The target is beta-galactosidase, represented here by a short chain that may be only part of the protein. The site is almost entirely helical and mixes charged and polar side chains with hydrophobic ones. The binder is a 120-residue nanobody (VHH).

Target sequence: MAKMSAKEMSLRAIELYYEGKHDELETILDALRERAPKTHRRTVEHLDSIIHDNAMLDVIGEIELW

Starting nanobody: QVQLQESGGGLVQPGGSLRLSCAASGLRITYKIMSWYRQAPGKERELVATTYPSDSRTQYADSVKGRFTISRDNAKNTVSLQMNSLKPEDTAVYYCNLHGAFRPDGEQYWGQGTQVTVSS

Structure prediction before any mutation:
């Protein structure tokens, strides 16, 4: 049926992050790595930036100290 | 069941080097935030180094920048800390930390710690 493009998979990964669906997030990132390594790298880098920014605004855990 | 096991600690003279390793089992570290912490006697635990799932993002405490290097090997499911130019103030128990997937509020896991002693 419909299959997701690499761009759609990347956007789906961002959605899964905000929905808190960690296992599904890792699954789609694994699939993206196999199909589109450059898109996978950018998607992971984008998620890292989101996590870093949220940790700067979060008062929990030692990550907030950075 | 998730376990983190540190190794590589020991006694070393000032100026020396050590390489710590943290082996994870029970889950993959590929998309996990991995950190090294340390705690010296009578002091609070402090963050030393962090590696994010992205190959390009690592962070270090100011006190160790230029001397310590964190790295990960997703295929071997390990994270390492190369410690060079060691000083007496680096003496501490070093702990490996795994922070859940991409969420800061995810589950955390800790190793048992490995002792690093820098003394003449």
């Amino acid at each position: 049926m419909a299959k997701m493009s690499a761009k759609e998979m990347s956007l789906r990964a961002i959605e899964l992050y905000y929905e808190g669906k960690h296992d599904e997030l890792e699954t789609i990132l694994d699939a993206l790595r196999e199909r589109a390594p450059k898109t996978h790298r950018r998607t992971v880098e984008h998620l890292d930036s989101i996590i870093h920014d949220n940790a700067m605004l979060d008062v929990i855990g030692e990550i907030e100290l950075w | 069941q998730v376990q983190l096991q540190e190794s590589g600690g020991g006694l070393v003279q000032p100026g020396g080097s050590l390489r710590l390793s943290c082996a994870a089992s029970g889950l993959r570290i590929t998309y996990k935030i991995m950190s090294w912490y340390r705690q010296a006697p009578g002091k609070e635990r402090e963050l030393v180094a962090t590696t994010y799932p992205s190959d390009s993002r690592t962070q270090y405490a100011d006190s160790v920048k230029g001397r310590f290097t964190i790295s990960r090997d997703n295929a071997k499911n390990t994270v390492s800390l190369q410690m060079n130019s060691l000083k007496p103030e680096d003496t501490a128990v070093y702990y490996c930390n795994l922070h859940g997937a991409f969420r800061p509020d995810g589950e955390q896991y800790w190793g048992q710690g490995t002792q690093v002693t820098v003394s003449s």

All structures and binding outcomes here are computed predictions, and nothing has been measured. Numbering runs sequentially along each chain, not by an antibody scheme, and residues belong to the nanobody unless marked as the target's. Each candidate is built on the incumbent, the best design so far, and compared with it.

## Candidate 1: T30K

Variant T30K has lower predicted affinity than the starting design. T30 in CDR1 only grazes target R33, and with lysine there the complex cannot be placed reliably. Repulsion from that arginine is a plausible cause. The starting design remains the incumbent.

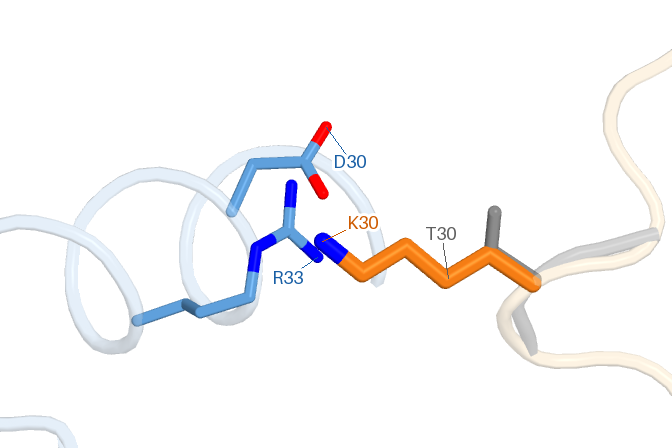
T30K laid onto the earlier design's pose near target D30 and R33, with the old side chain gray, the new one orange and target residues blue. These views use one predicted model apiece and draw its polar contacts as dashes; the text counts only contacts that most of the models share.

## Candidate 2: A101S

If you make A101S, predicted binding stays put. The CDR3 alanine brushes target H22 and E26, while serine rests against that glutamate and hydrogen-bonds to it. The new bond may only repay the cost of taking both groups out of water. Alanine stays.

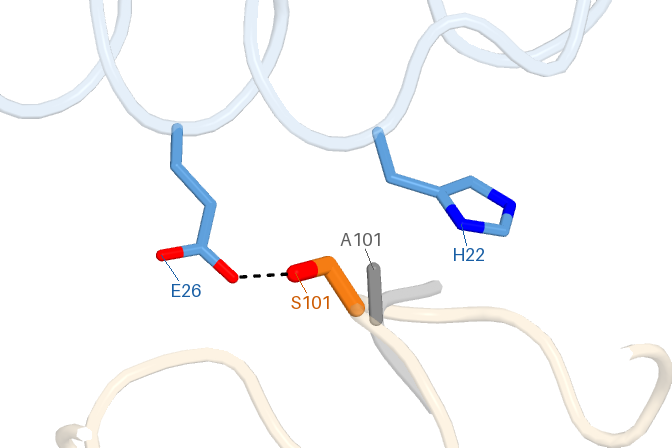
A101S beside target H22 and E26.

## Candidate 3: H99F/R103Y

Predicted binding after H99F/R103Y is stronger. In CDR3, F99 lies against target I63 as the histidine did, and a nonpolar ring may suit that partner better. R103 rested on target Y17 and H22, whereas Y103 finds no consistent partner in this model.

Elsewhere, R28 gains a salt bridge to target E26, P53 meets target D48, and F102 leaves target L29. This comparison cannot separate the two replacements, and both go into the new incumbent.

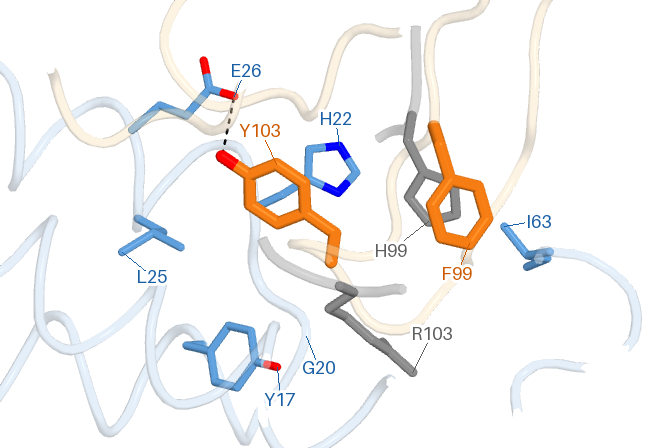
H99F/R103Y with target Y17, G20, H22, L25, E26 and I63.

## Candidate 4: S54N/Y103L

Variant S54N/Y103L has lower computed affinity than the incumbent. S54 in CDR2 sits against target E45 and D48, bonding to the aspartate through both backbone and hydroxyl, while Y103 has no stable contact. The variant gives no trustworthy binding arrangement. Asparagine may fit the serine's niche poorly, but the leucine could also be responsible. Neither is kept.

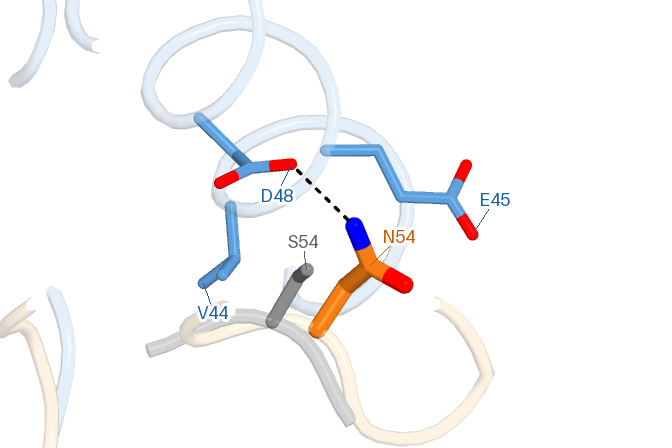
S54N near target V44, E45 and D48.

## Candidate 5: P53L

If you make P53L, predicted binding goes up sharply. The CDR2 proline simply leaned on target D48. Leucine reaches target L47 and I51, and its backbone hydrogen-bonds to target D48. R57 also settles against that aspartate, while S54 loses touch with target E45.

Two effects probably combine: leucine covers a hydrophobic patch, and it supplies the backbone NH that proline lacks. This becomes the incumbent.

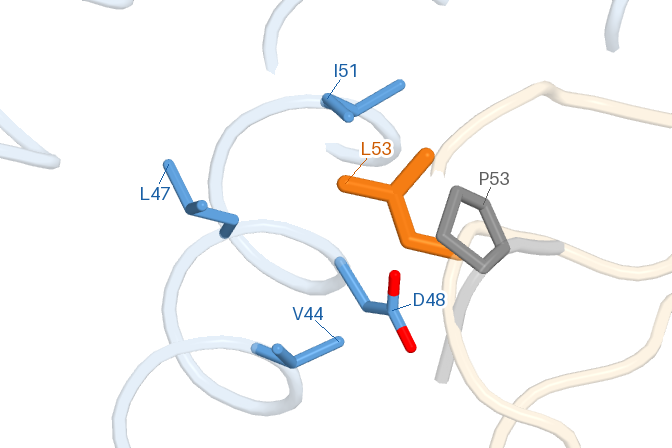
P53L with target V44, L47, D48 and I51.

## Candidate 6: Y31V

Modelled binding after Y31V is much weaker. Y31 in CDR1 lies against target E26 and L29, and hydrogen-bonds to the target's L29 backbone and to its D30, R33 and H40. Valine touches target L25 and E26 but makes none of these bonds.

The salt bridges from R28 to target D30 and from K32 to target E26 also disappear. A few new contacts elsewhere apparently cannot compensate, and tyrosine stays.

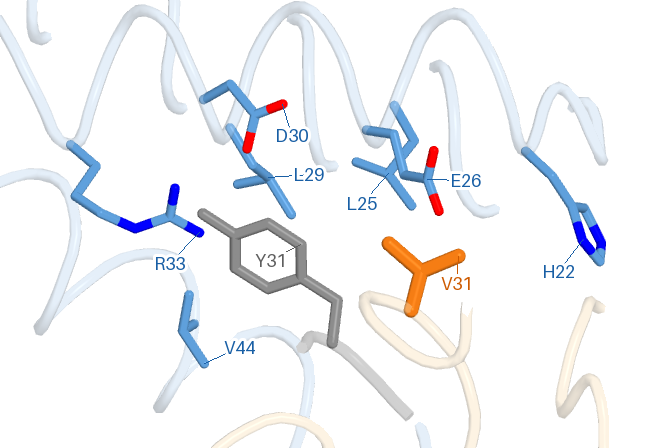
Y31V with nearby target residues, including L25, E26, L29, D30 and R33.

## Candidate 7: Y52F

Variant Y52F is similar to the incumbent in predicted affinity. Y52 in CDR2 contacts target D48, I51 and H52, with a hydrogen bond to the histidine. Phenylalanine keeps target D48 and picks up target W66, so the hydroxyl looks dispensable when the ring remains. The replacement is not adopted.

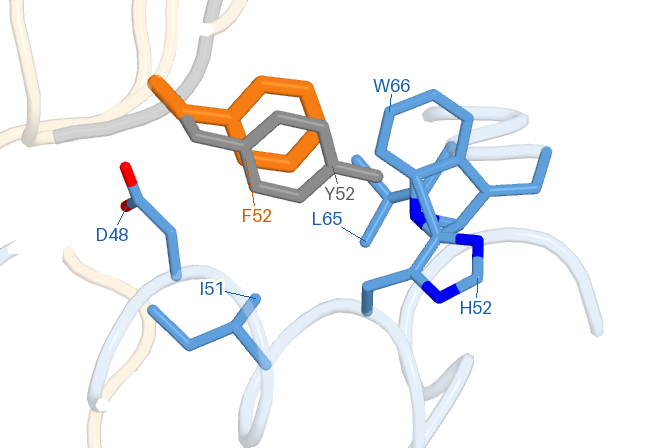
Y52F among target D48, I51, H52, L65 and W66.

## Candidate 8: Y31N

If you make Y31N, expected binding drops steeply. No dependable pose emerges, so there are no new contacts to read. Asparagine can form hydrogen bonds, but it is probably too short to reach target D30, R33 and H40 as tyrosine does. The incumbent stands.

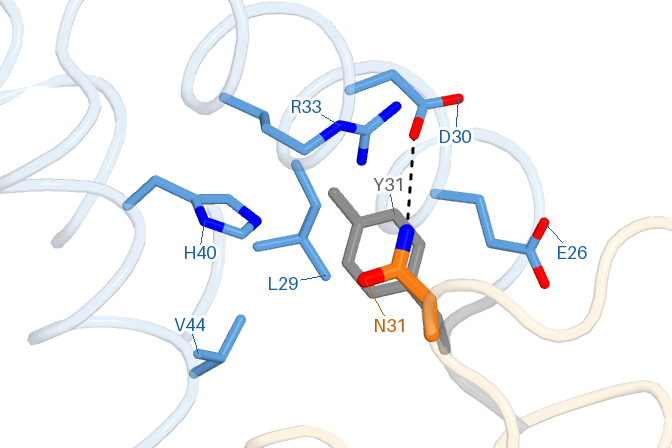
Y31N near target E26, L29, D30, R33, H40 and V44.

## Candidate 9: D105G

Predicted binding after D105G is about the same. D105 in CDR3 has no regular partner, and glycine only skims target E62. Y103 trades target N54 and D58 for target Y18. Position 105 seems peripheral, and the aspartate is retained.

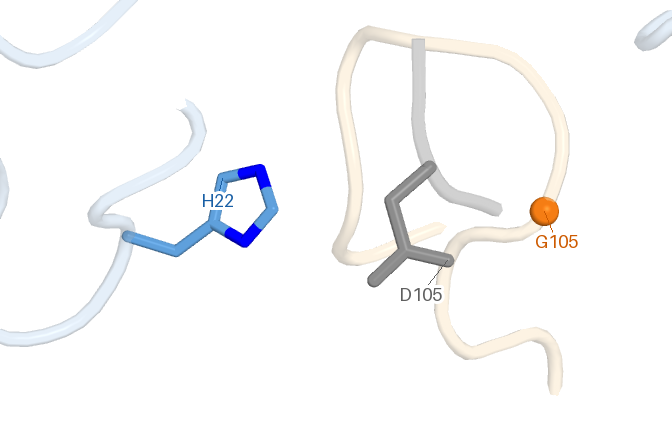
D105G shown with target H22.

## Candidate 10: Y31L

Variant Y31L has far lower predicted affinity than the incumbent. Leucine preserves contact with target E26 and L29 and adds target L25, but all the tyrosine's hydrogen bonds go. So do the bonds from Y52 to target H52 and from the S54 side chain to target D48, although new contacts form near the target's C-terminus. Hydrophobic bulk alone seems insufficient at position 31, and leucine is dropped.

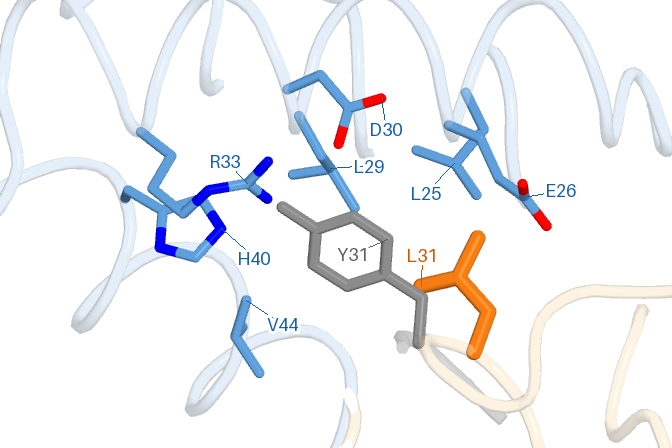
Y31L with target residues including L25, E26, L29, D30, R33 and H40.

## Candidate 11: Y103R

If you make Y103R, restoring the original residue, computed binding hardly moves. In the current incumbent, Y103 touches target Y17, N54 and D58, and its backbone bonds to target Y17. Arginine contacts only target G20.

This hints that H99F mattered more in the earlier pair, though P53L has since changed the background. Y103 stays.

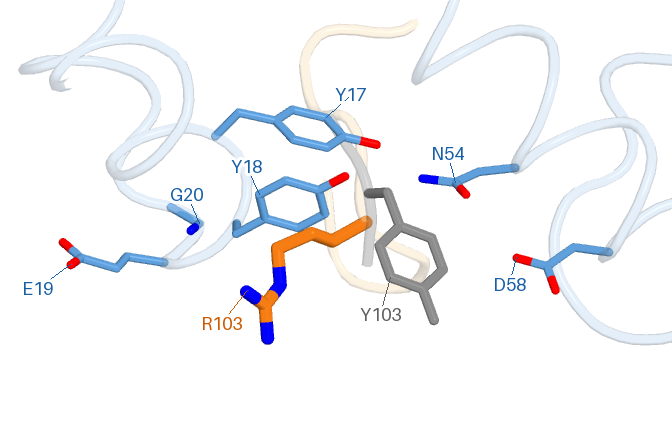
Y103R with target Y17, Y18, E19, G20, N54 and D58.

## Candidate 12: Y31R

Predicted binding after Y31R is far weaker, and the model finds no convincing way to seat the binder. Arginine has length and hydrogen-bond donors, but it lacks the aromatic ring and would bring positive charge close to target R33. Either could explain the loss, and the incumbent is unchanged.

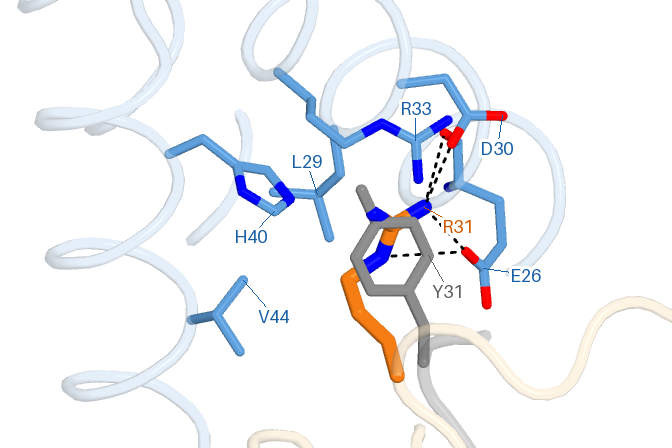
Y31R near target E26, L29, D30, R33, H40 and V44.

## Candidate 13: A101Y

Variant A101Y roughly matches the incumbent in modelled affinity. Where alanine just reaches target H22, tyrosine lies against target H22 and L25 and bonds to target E26. Meanwhile Y103 shifts from target N54 and D58 to target Y18. The contacts don't explain why the extra interactions bring no gain. Alanine is kept.

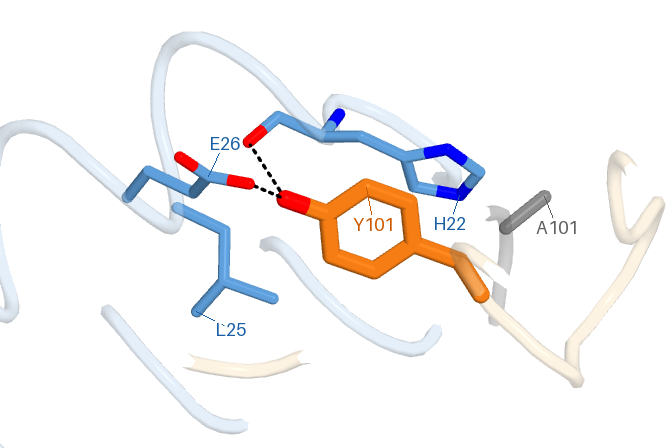
A101Y beside target H22, L25 and E26.

## Candidate 14: I33T/F102D

If you make I33T/F102D, predicted binding goes down a long way. I33 in CDR1 lightly touches target I51 and L65, and threonine keeps only the first. F102 in CDR3 nestles among target Y17, H22, L25 and I51. Aspartate hydrogen-bonds to target H22 and contacts target G20, but gives up the other partners.

Swapping a ring for a charge on a largely hydrophobic surface is the likelier cause, though neither replacement is tested alone. Both are discarded.

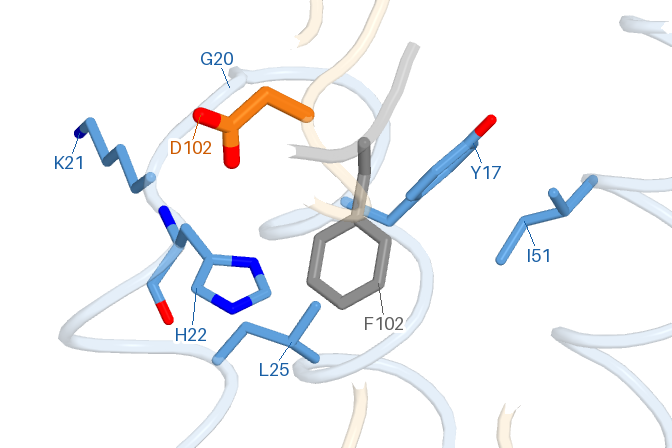
F102D with target Y17, G20, K21, H22, L25 and I51.

## Candidate 15: R28K

Computed binding after R28K is weaker. R28 in CDR1 forms salt bridges with target E26 and D30, despite the nearby positive charge of target R33. Lysine holds no lasting contact, and Y103 also loses target N54 and D58. Arginine's broad guanidinium group probably spans the two acids in a way a single amine cannot. R28 stays.

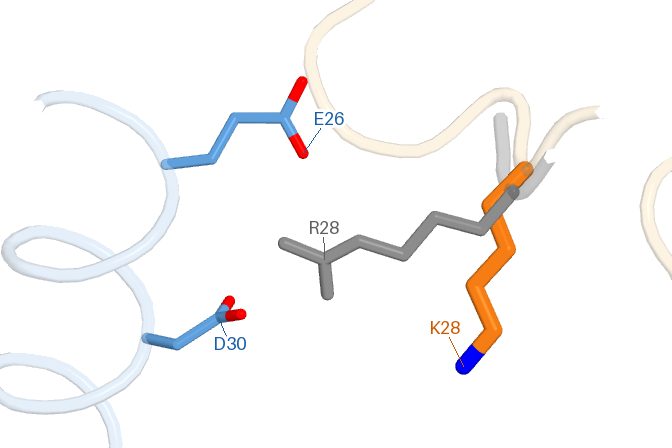
R28K near target E26 and D30.

## Candidate 16: Y103G

Variant Y103G has about the same predicted affinity as the incumbent. Glycine gives up the tyrosine's contacts with target Y17, N54 and D58 and makes no consistent ones of its own. Together with the arginine result, this suggests that the side chain contributes little, however well connected it looks. The incumbent is retained.

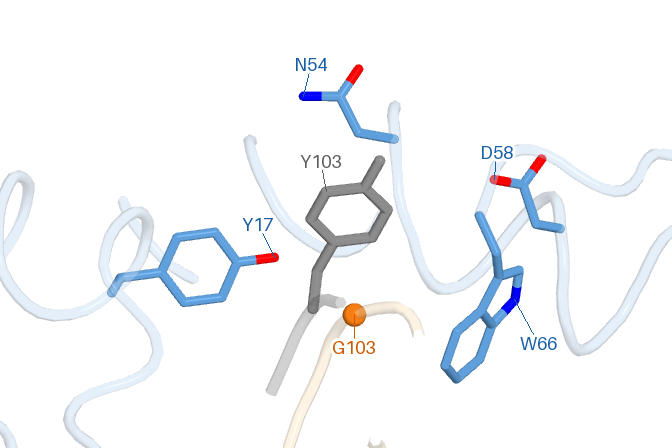
Y103G with target Y17, N54, D58 and W66.

## Candidate 17: A101G

If you make A101G, expected binding holds level. Both residues only graze target H22, and Y31 loses its bond to target R33 without evident cost. Serine, tyrosine and glycine have all made little difference here, so position 101 appears tolerant. Alanine carries on.

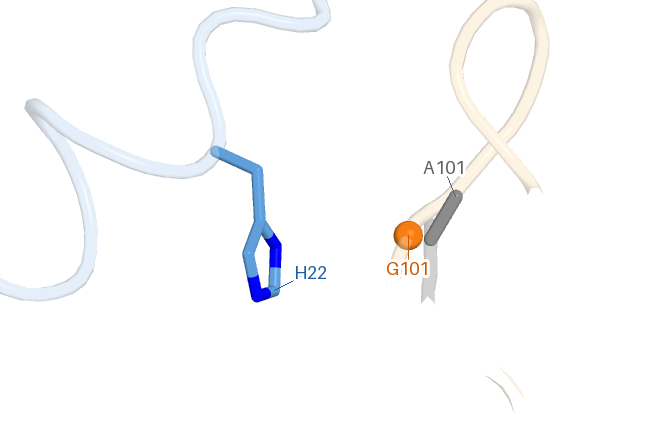
A101G beside target H22.

## Candidate 18: G100Q

Predicted binding after G100Q is stronger. G100 in CDR3 had no settled contact, while glutamine rests on target H22 and hydrogen-bonds to it. A101 now reaches target I51, and Y103 gains target Y18 and a backbone-to-backbone bond with target Y17. Y52 lets go of target I51, and Y103 of target D58.

The gain plausibly comes from both the new polar contact and a resettled loop. This is the new incumbent.

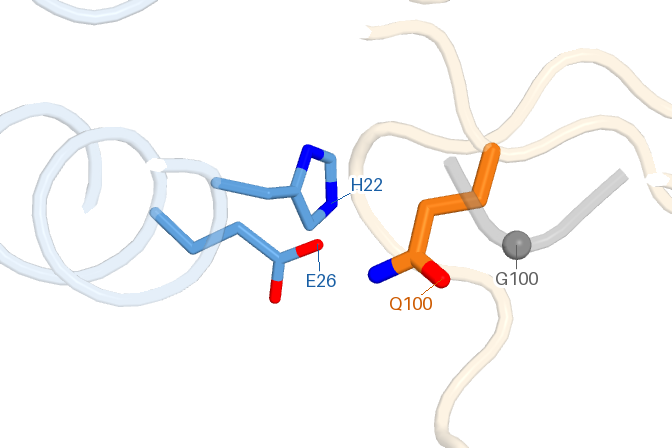
G100Q with target H22 and E26.

## Candidate 19: T30H

Variant T30H has lower predicted affinity than the incumbent. Threonine now just brushes target E26, and histidine makes only glancing contact with target E26, D30 and R33. These contacts don't account for the loss, although the lysine result also suggests that larger side chains fit poorly here. Threonine stays.

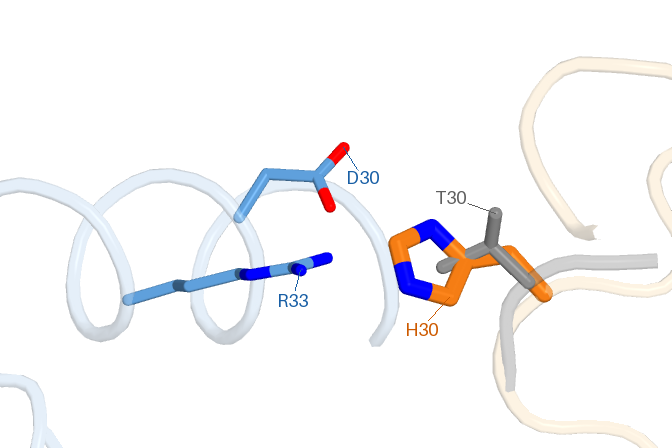
T30H near target D30 and R33.

## The resulting design

The best design overall is candidate 18, which carries P53L/H99F/G100Q/R103Y. It is predicted to bind far better than the starting nanobody, and its interface is modelled with confidence.

Final sequence: QVQLQESGGGLVQPGGSLRLSCAASGLRITYKIMSWYRQAPGKERELVATTYLSDSRTQYADSVKGRFTISRDNAKNTVSLQMNSLKPEDTAVYYCNLFQAFYPDGEQYWGQGTQVTVSS

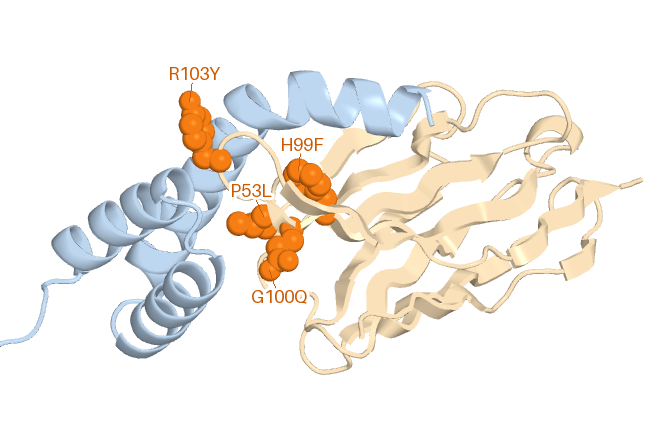
The whole final complex, with the target pale blue, the binder pale orange and the side chains that differ from the start as orange spheres.

## What this target wants from a binder

In CDR1, the predictions strongly favor tyrosine at 31, where it combines ring packing with hydrogen bonds to target D30, R33 and H40. Valine, leucine, asparagine and arginine all fall far short. They also prefer arginine to lysine at 28, facing target E26 and D30, while K32 supplies another salt bridge to the glutamate.

In CDR2, they favor leucine at 53, with its side chain on target L47 and I51 and its backbone bonded to target D48. S54 bonds to the same aspartate and is probably worth keeping. Either tyrosine or phenylalanine serves at 52.

In CDR3, they favor glutamine at 100 against target H22. Phenylalanines at 99 and 102 look useful, but the evidence comes from paired replacements, and their partners shift: in the final model F99 lies on target A55 and M56, and F102 on target G20. Positions 101, 103 and 105 are largely indifferent to the single replacements tried.

The predictions argue against replacing Y31 or R28, putting lysine or histidine at 30 and, more tentatively, placing an acid at 102.